Scientist: The target is a KOW domain-containing protein from Burkholderiaceae, possibly just one domain of it: MASKSGDEVKVGDTLIVGFNGGIAQVKALRPYQGQLLELMGEGTQIASFHGTPAEMTLCAKSVFNVA

The starting design is a 79-residue minibinder: MSVVEEVKEALRKIRKNASKADKKRVDDIIKELDRNEHKMKPSFIKKLRGLLNELKNSPEMFSVILSDLSELLKFVAAQ

Modelled complex:
């Protein structure tokens, strides 16, 4: 199991998540521009995924598990 | 009613019509709110209030707001 910070996640990565049966493949990424940007850090992104309407904030200071 | 309780109530309302996956996300966030409420400094309460306002004003964005809550709670837990 590999891990990446939220800013290192790329389109096509498959993340271990708490929804969608436990995994979700990143479909698109956009810059986070919400109210927590200063806390979360530069490079924070929002991911959308194949097969689910759910979206996820990829905090630059958080680690995400990549399958 | 505290800000934490207001957030939980708003989440419960959204939960009613949410997908099965988003229901689980809501339930996990409520558990983390309960676990970490005693550690919430005023700066975190202010941010939580801001997310609550977003949830009320832009309910269509709830999936991102749930993720923002989850990330905020990681900071609370880590302090």
């Amino acid at each position: 199991m590999a891990s990446k910070s939220g800013d290192e996640v790329k389109v096509g990565d498959t993340l271990i998540v708490g929804f969608n049966g436990g995994i979700a493949q990143v479909k698109a990424l956009r810059p986070y521009q919400g109210q927590l940007l200063e806390l979360m850090g530069e490079g924070t992104q929002i991911a959308s995924f194949h097969g689910t309407p759910a979206e996820m904030t990829l905090c630059a200071k958080s680690v995400f598990n990549v399958a | 009613m505290s800000v934490v309780e207001e957030v939980k109530e708003a989440l419960r309302k959204i939960r009613k019509n949410a997908s099965k996956a988003d229901k689980k996300r809501v339930d996990d966030i409520i558990k983390e709110l309960d676990r970490n409420e005693h550690k919430m400094k005023p700066s975190f309460i202010k941010k939580l209030r801001g997310l609550l306002n977003e949830l009320k004003n832009s309910p269509e964005m709830f999936s991102v707001i749930l993720s923002d809550l989850s990330e905020l709670l990681k900071f609370v837990a880590a302090q």

Where do they meet?

Colleague: Binder helix 3 lies against target Gln35, Leu36 and Leu39. Helix 4 runs along target Glu55 to Thr57 and reaches Tyr32, Met40 and Cys59, while helix 2 meets target Phe19. All the structures and outcomes we discuss are computed, and none is measured.

Scientist: Binder Lys47 rests against target Leu36 and Leu39. Does binding get worse or better with the lysine 47 to tyrosine variant?

Colleague: Far worse, the predictions say. The variant has no reliable placement on the target. A rigid ring may suit these leucines less well than a flexible chain, but that is an inference. The starting design remains the parent, the best so far.

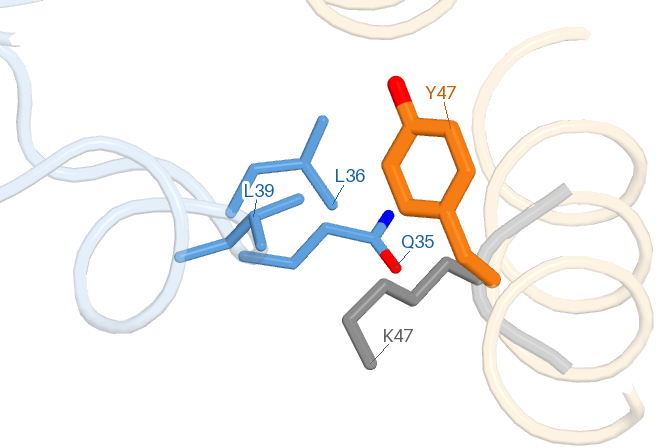
Lysine 47 to tyrosine, overlaid on the parent's pose, with the old side chain gray, the new one orange, and target Gln35, Leu36 and Leu39 blue. Only one of the repeated predictions is pictured each time, with dashes for its possible hydrogen bonds; some don't hold up in repeat predictions, and the text doesn't count them.

Scientist: Binder Asp68 hydrogen-bonds to target Tyr32 and Thr57 and presses against Tyr32 and Met40. Does aspartate 68 to isoleucine make a better binder?

Colleague: No, it is predicted to make a much worse one, with no convincing bound arrangement. Isoleucine's side chain cannot accept hydrogen bonds, so the replacement probably removes a polar anchor.

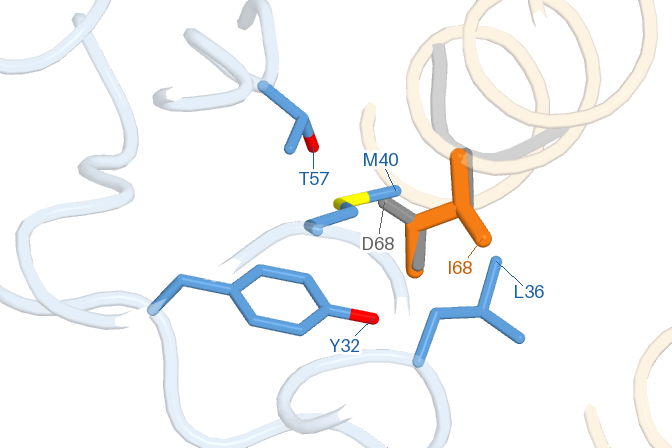
Aspartate 68 to isoleucine, overlaid on the parent's pose, with target Tyr32, Leu36, Met40 and Thr57.

Scientist: Take isoleucine 65 to threonine with serine 70 to alanine. Neither original residue consistently touches the target. I claim that variant and parent bind about equally. True or false?

Colleague: False; the variant is predicted to bind worse. The binder sits differently, with Ala70 grazing target Leu36 and Leu39, and Thr65 still making no lasting contact. Altered packing within the binder could be responsible, but the two replacements can't be separated here.

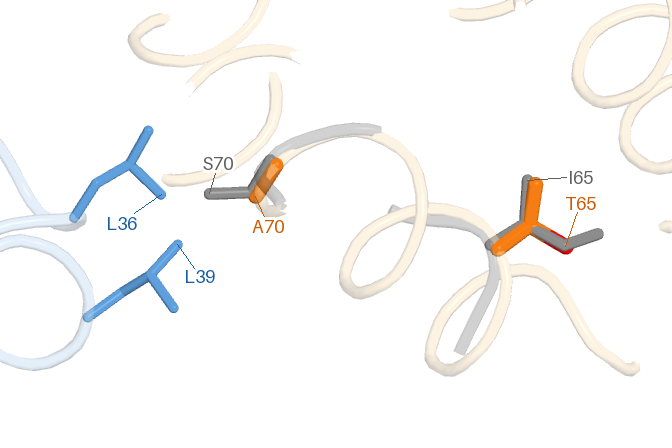
Serine 70 to alanine and isoleucine 65 to threonine, with the parent overlaid on the new pose beside target Leu36 and Leu39.

Scientist: Back to binder Lys47, lying on target Leu36 and Leu39. What is the expected outcome of lysine 47 to leucine?

Colleague: Probably unchanged binding, so the parent stays. Leu47 touches target Leu36 but not Leu39, and binder Leu51 loses contact with target Gln35. Lysine's charge seems dispensable, perhaps because its hydrocarbon stem does the work against this nonpolar patch.

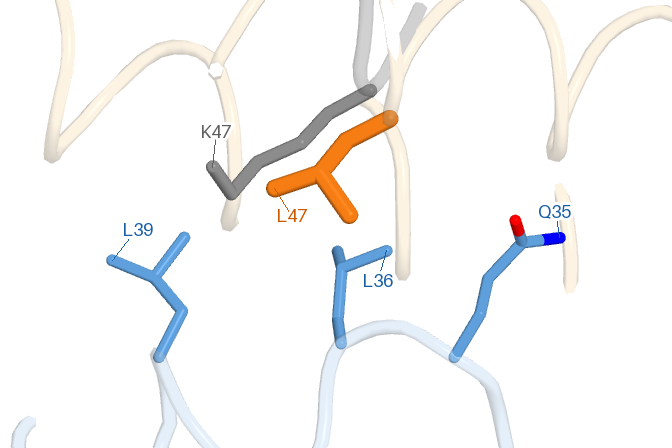
Lysine 47 to leucine, with target Gln35, Leu36 and Leu39.

Scientist: Binder Arg25 leans on target Phe19 and hydrogen-bonds to the backbone of target Glu55. Is binding worse or better with arginine 25 to leucine, plus lysine 47 to arginine at the leucine patch?

Colleague: Much worse, by prediction, and no dependable complex emerges. Leucine cannot supply Arg25's hydrogen bond, which is a plausible cause, though the arginine at 47 could also contribute.

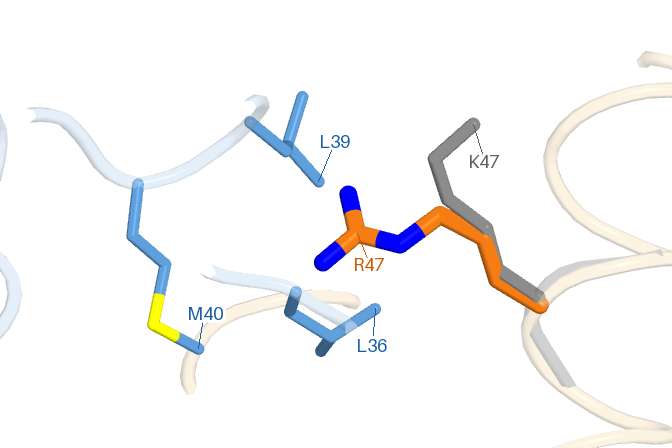
Lysine 47 to arginine, overlaid on the parent's pose, with target Leu36, Leu39 and Met40.

Scientist: Binder Leu69, in helix 4, has no regular contact with the target. Does leucine 69 to isoleucine improve the binder?

Colleague: Yes, predicted binding improves greatly, and this variant becomes the parent. Ile69 has no regular target contact either, so contacts don't explain the gain. Moving the side chain's branch nearer the backbone might adjust how helix 4 sits within the binder.

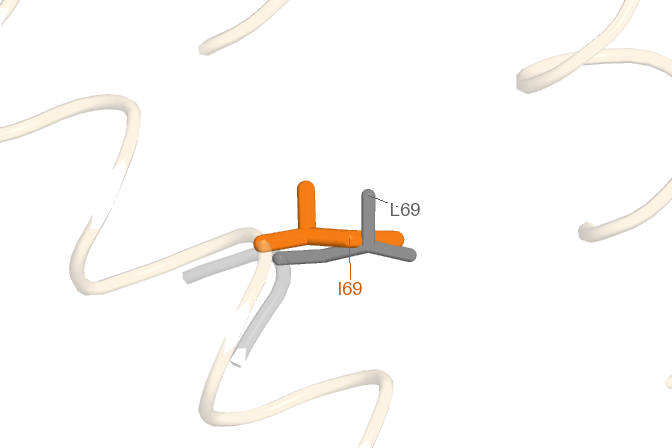
Leucine 69 to isoleucine, with no target residue near enough to draw.

Scientist: Now glutamate 9 to alanine, in helix 1, with isoleucine 65 to threonine. Neither position steadily engages the target. True or false: this variant binds about as well as the new parent?

Colleague: False; its modelled binding is far worse, and its position on the target is uncertain. Both variants containing Thr65 lose ground, hinting that Ile65 supports the binder's fold, but neither isolates that replacement.

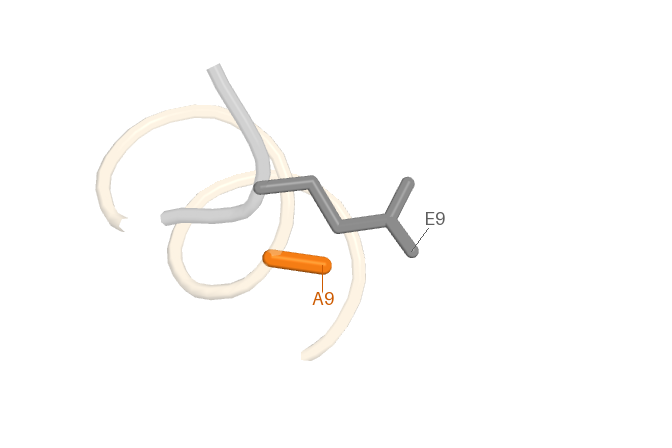
Glutamate 9 to alanine, overlaid on the parent's pose, with no target residue in drawing range.

Scientist: Binder Met61, in a loop, just brushes target Arg30. What should we expect from methionine 61 to serine?

Colleague: About the same predicted binding, so it isn't carried forward. The shorter serine gives up that glancing contact, which presumably contributes little.

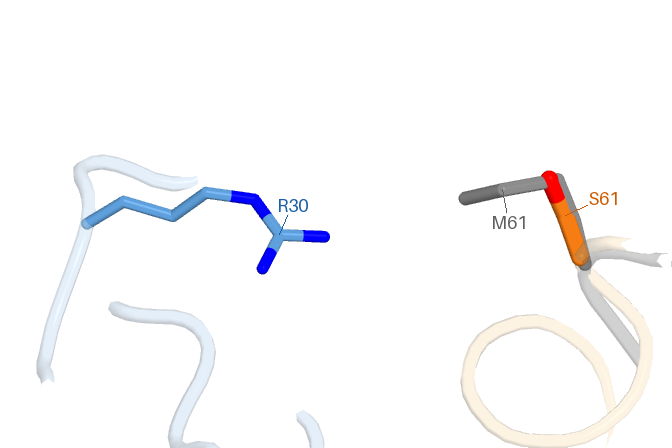
Methionine 61 to serine, with target Arg30.

Scientist: Binder Lys13 in helix 1 and Lys20 in helix 2 lack lasting target contacts. Does binding get worse or better with lysine 13 to glutamate and lysine 20 to proline?

Colleague: Most likely neither, according to the predictions, and the parent stays. The new residues don't engage the target either. Proline often disrupts helices, but may be tolerated here near the start of one.

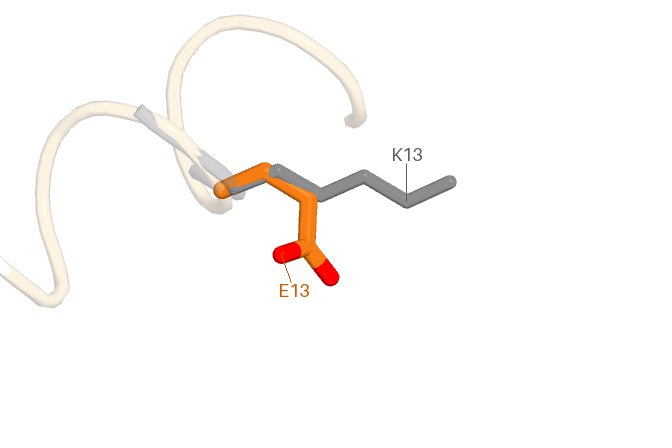
Lysine 13 to glutamate, with no target residue close enough to show.

Scientist: Binder Glu71 lies against target Met40 and Cys59 and hydrogen-bonds to target Ser62. Does glutamate 71 to asparagine make a better binder?

Colleague: No, a far worse one is predicted. Asn71 retains only the contact with target Met40. Shorter and uncharged, it probably cannot stretch past target Cys59 to the Ser62 hydroxyl.

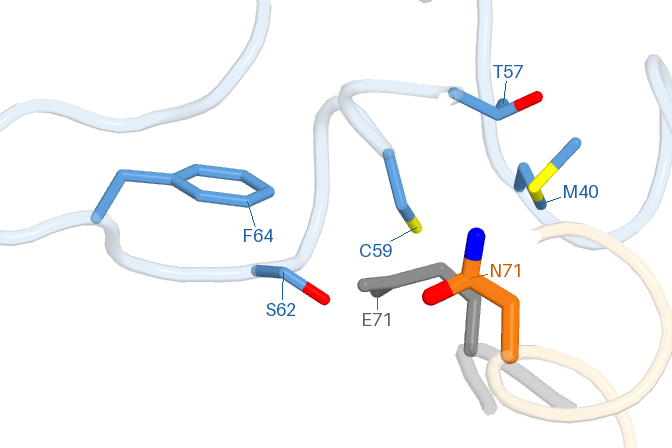
Glutamate 71 to asparagine, with target Met40, Thr57, Cys59, Ser62 and Phe64.

Scientist: In this parent, binder Ser63 touches target Ala54 and hydrogen-bonds to the backbone of target Glu55. My claim is that serine 63 to lysine leaves binding about equal. True or false?

Colleague: False; the variant is expected to bind much worse. Lys63 still meets target Ala54, but the hydrogen bond disappears. A small hydroxyl group seems to fit close to the target's backbone in a way that a long lysine cannot.

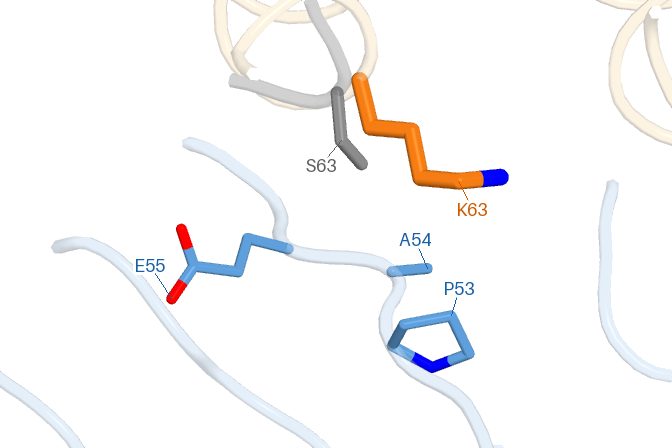
Serine 63 to lysine, with target Pro53, Ala54 and Glu55.

Scientist: Binder Phe75 nestles among target Leu39, Met40, Cys59 and Lys61. What is the expected outcome of phenylalanine 75 to asparagine?

Colleague: Probably greatly diminished binding, with no trustworthy placement of the binder. The ring covers a largely hydrophobic surface, for which a small polar amide is likely a poor match.

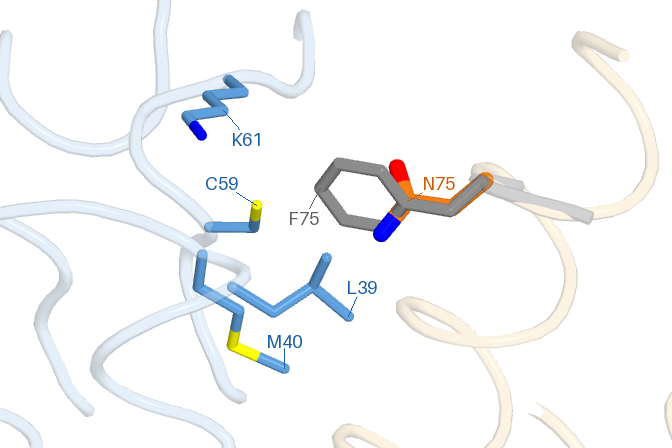
Phenylalanine 75 to asparagine, overlaid on the parent's pose, with target Leu39, Met40, Cys59 and Lys61.

Scientist: The backbone of binder Gly50 hydrogen-bonds to target Gln35. Is binding worse or better with glycine 50 to phenylalanine?

Colleague: Far worse, as modelled. Phe50 lies against target Gln35, but the backbone hydrogen bond goes. Gln35 also loses its packing with binder Leu51 and its hydrogen bond to binder Glu54, while binder Asp68 loses its bond to target Tyr32. The ring's bulk probably pries apart a close fit.

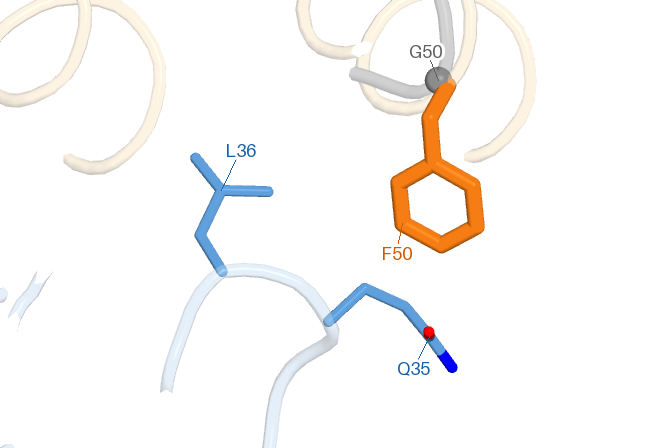
Glycine 50 to phenylalanine, with target Gln35 and Leu36.

Scientist: Next door, binder Leu51 contacts target Gln35 and Leu36. Does leucine 51 to valine make a better binder?

Colleague: No, computed binding is worse. Val51 reaches only target Leu36, and binder Phe75 parts from target Met40. Valine may be too short to fill the space, letting the interface shift.

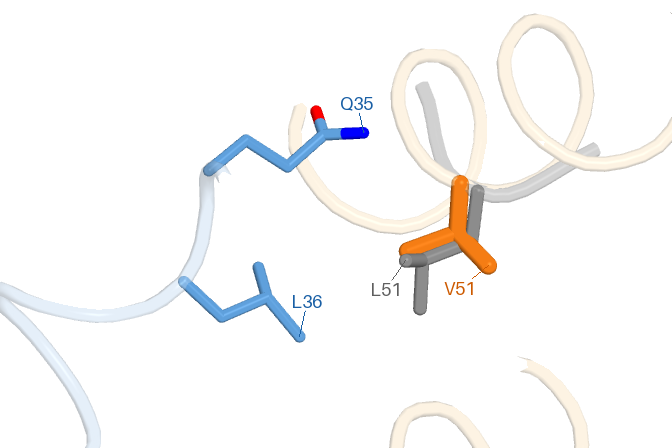
Leucine 51 to valine, with target Gln35 and Leu36.

Scientist: Binder Ala21 touches target Phe19, and binder Lys47 sits on target Leu36 and Leu39. True or false: alanine 21 to leucine with lysine 47 to tyrosine binds about as well as the parent?

Colleague: False; it is predicted to bind worse. Leu21 keeps target Phe19 and adds Asn20, and Tyr47 meets the same target leucines, but binder Phe75 loses target Met40. Tyrosine can thus be accommodated in this setting, though extra bulk at either position may disturb packing elsewhere.

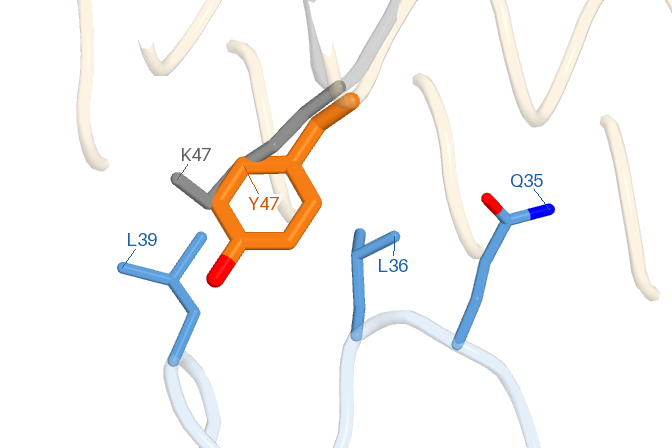
Lysine 47 to tyrosine, with target Gln35, Leu36 and Leu39.

Scientist: Binder Ile29 and Asn36, in helix 2, make no sustained target contact. What do you expect from isoleucine 29 to valine with asparagine 36 to leucine?

Colleague: Improved binding is predicted, and this variant becomes the parent. Neither new residue holds a target contact, so the interface offers no explanation. Leucine favors helices more than asparagine does, which might steady helix 2, but neither replacement can take the credit alone.

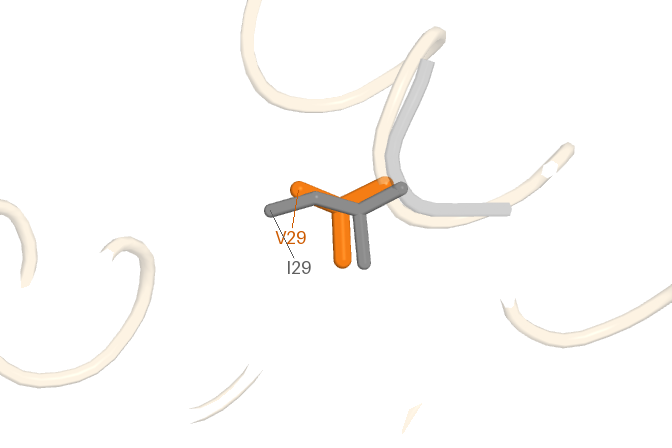
Isoleucine 29 to valine, with no target residue near enough to appear.

Scientist: Which design is best overall?

Colleague: The one combining leucine 69 to isoleucine, isoleucine 29 to valine and asparagine 36 to leucine. It is predicted to bind far better than the starting design, with a confidently modelled interface: MSVVEEVKEALRKIRKNASKADKKRVDDVIKELDRLEHKMKPSFIKKLRGLLNELKNSPEMFSVILSDISELLKFVAAQ

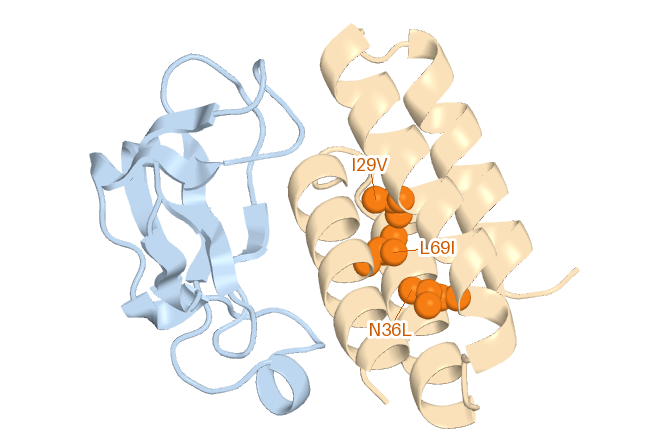
The final complex, with the target pale blue, the binder pale orange, and side chains that differ from the start as orange spheres.

Scientist: So what does this target want from a binder?

Colleague: On binder helix 4, the predictions favor a small hydrogen-bonding serine at 63, aspartate at 68 for target Tyr32 and Thr57, the longer glutamate at 71 for target Ser62, and a large hydrophobic ring at 75. On helix 3, they favor glycine at 50 to leave room for target Gln35, leucine's reach at 51, and lysine or leucine at 47. Binder Arg25, Glu54, Val64 and Ser67 also keep their contacts in the final design, though no variant tests them individually.

The predictions argue against bulk at binder position 50, tyrosine at 47, shortening 51 or 71, a small polar residue at 75, giving up the hydrogen bonds at 63 and 68, and possibly threonine at 65. They favor preserving the contact residues and exploring the positions that support them, since the predicted gains here all come from replacements with no steady hold on the target.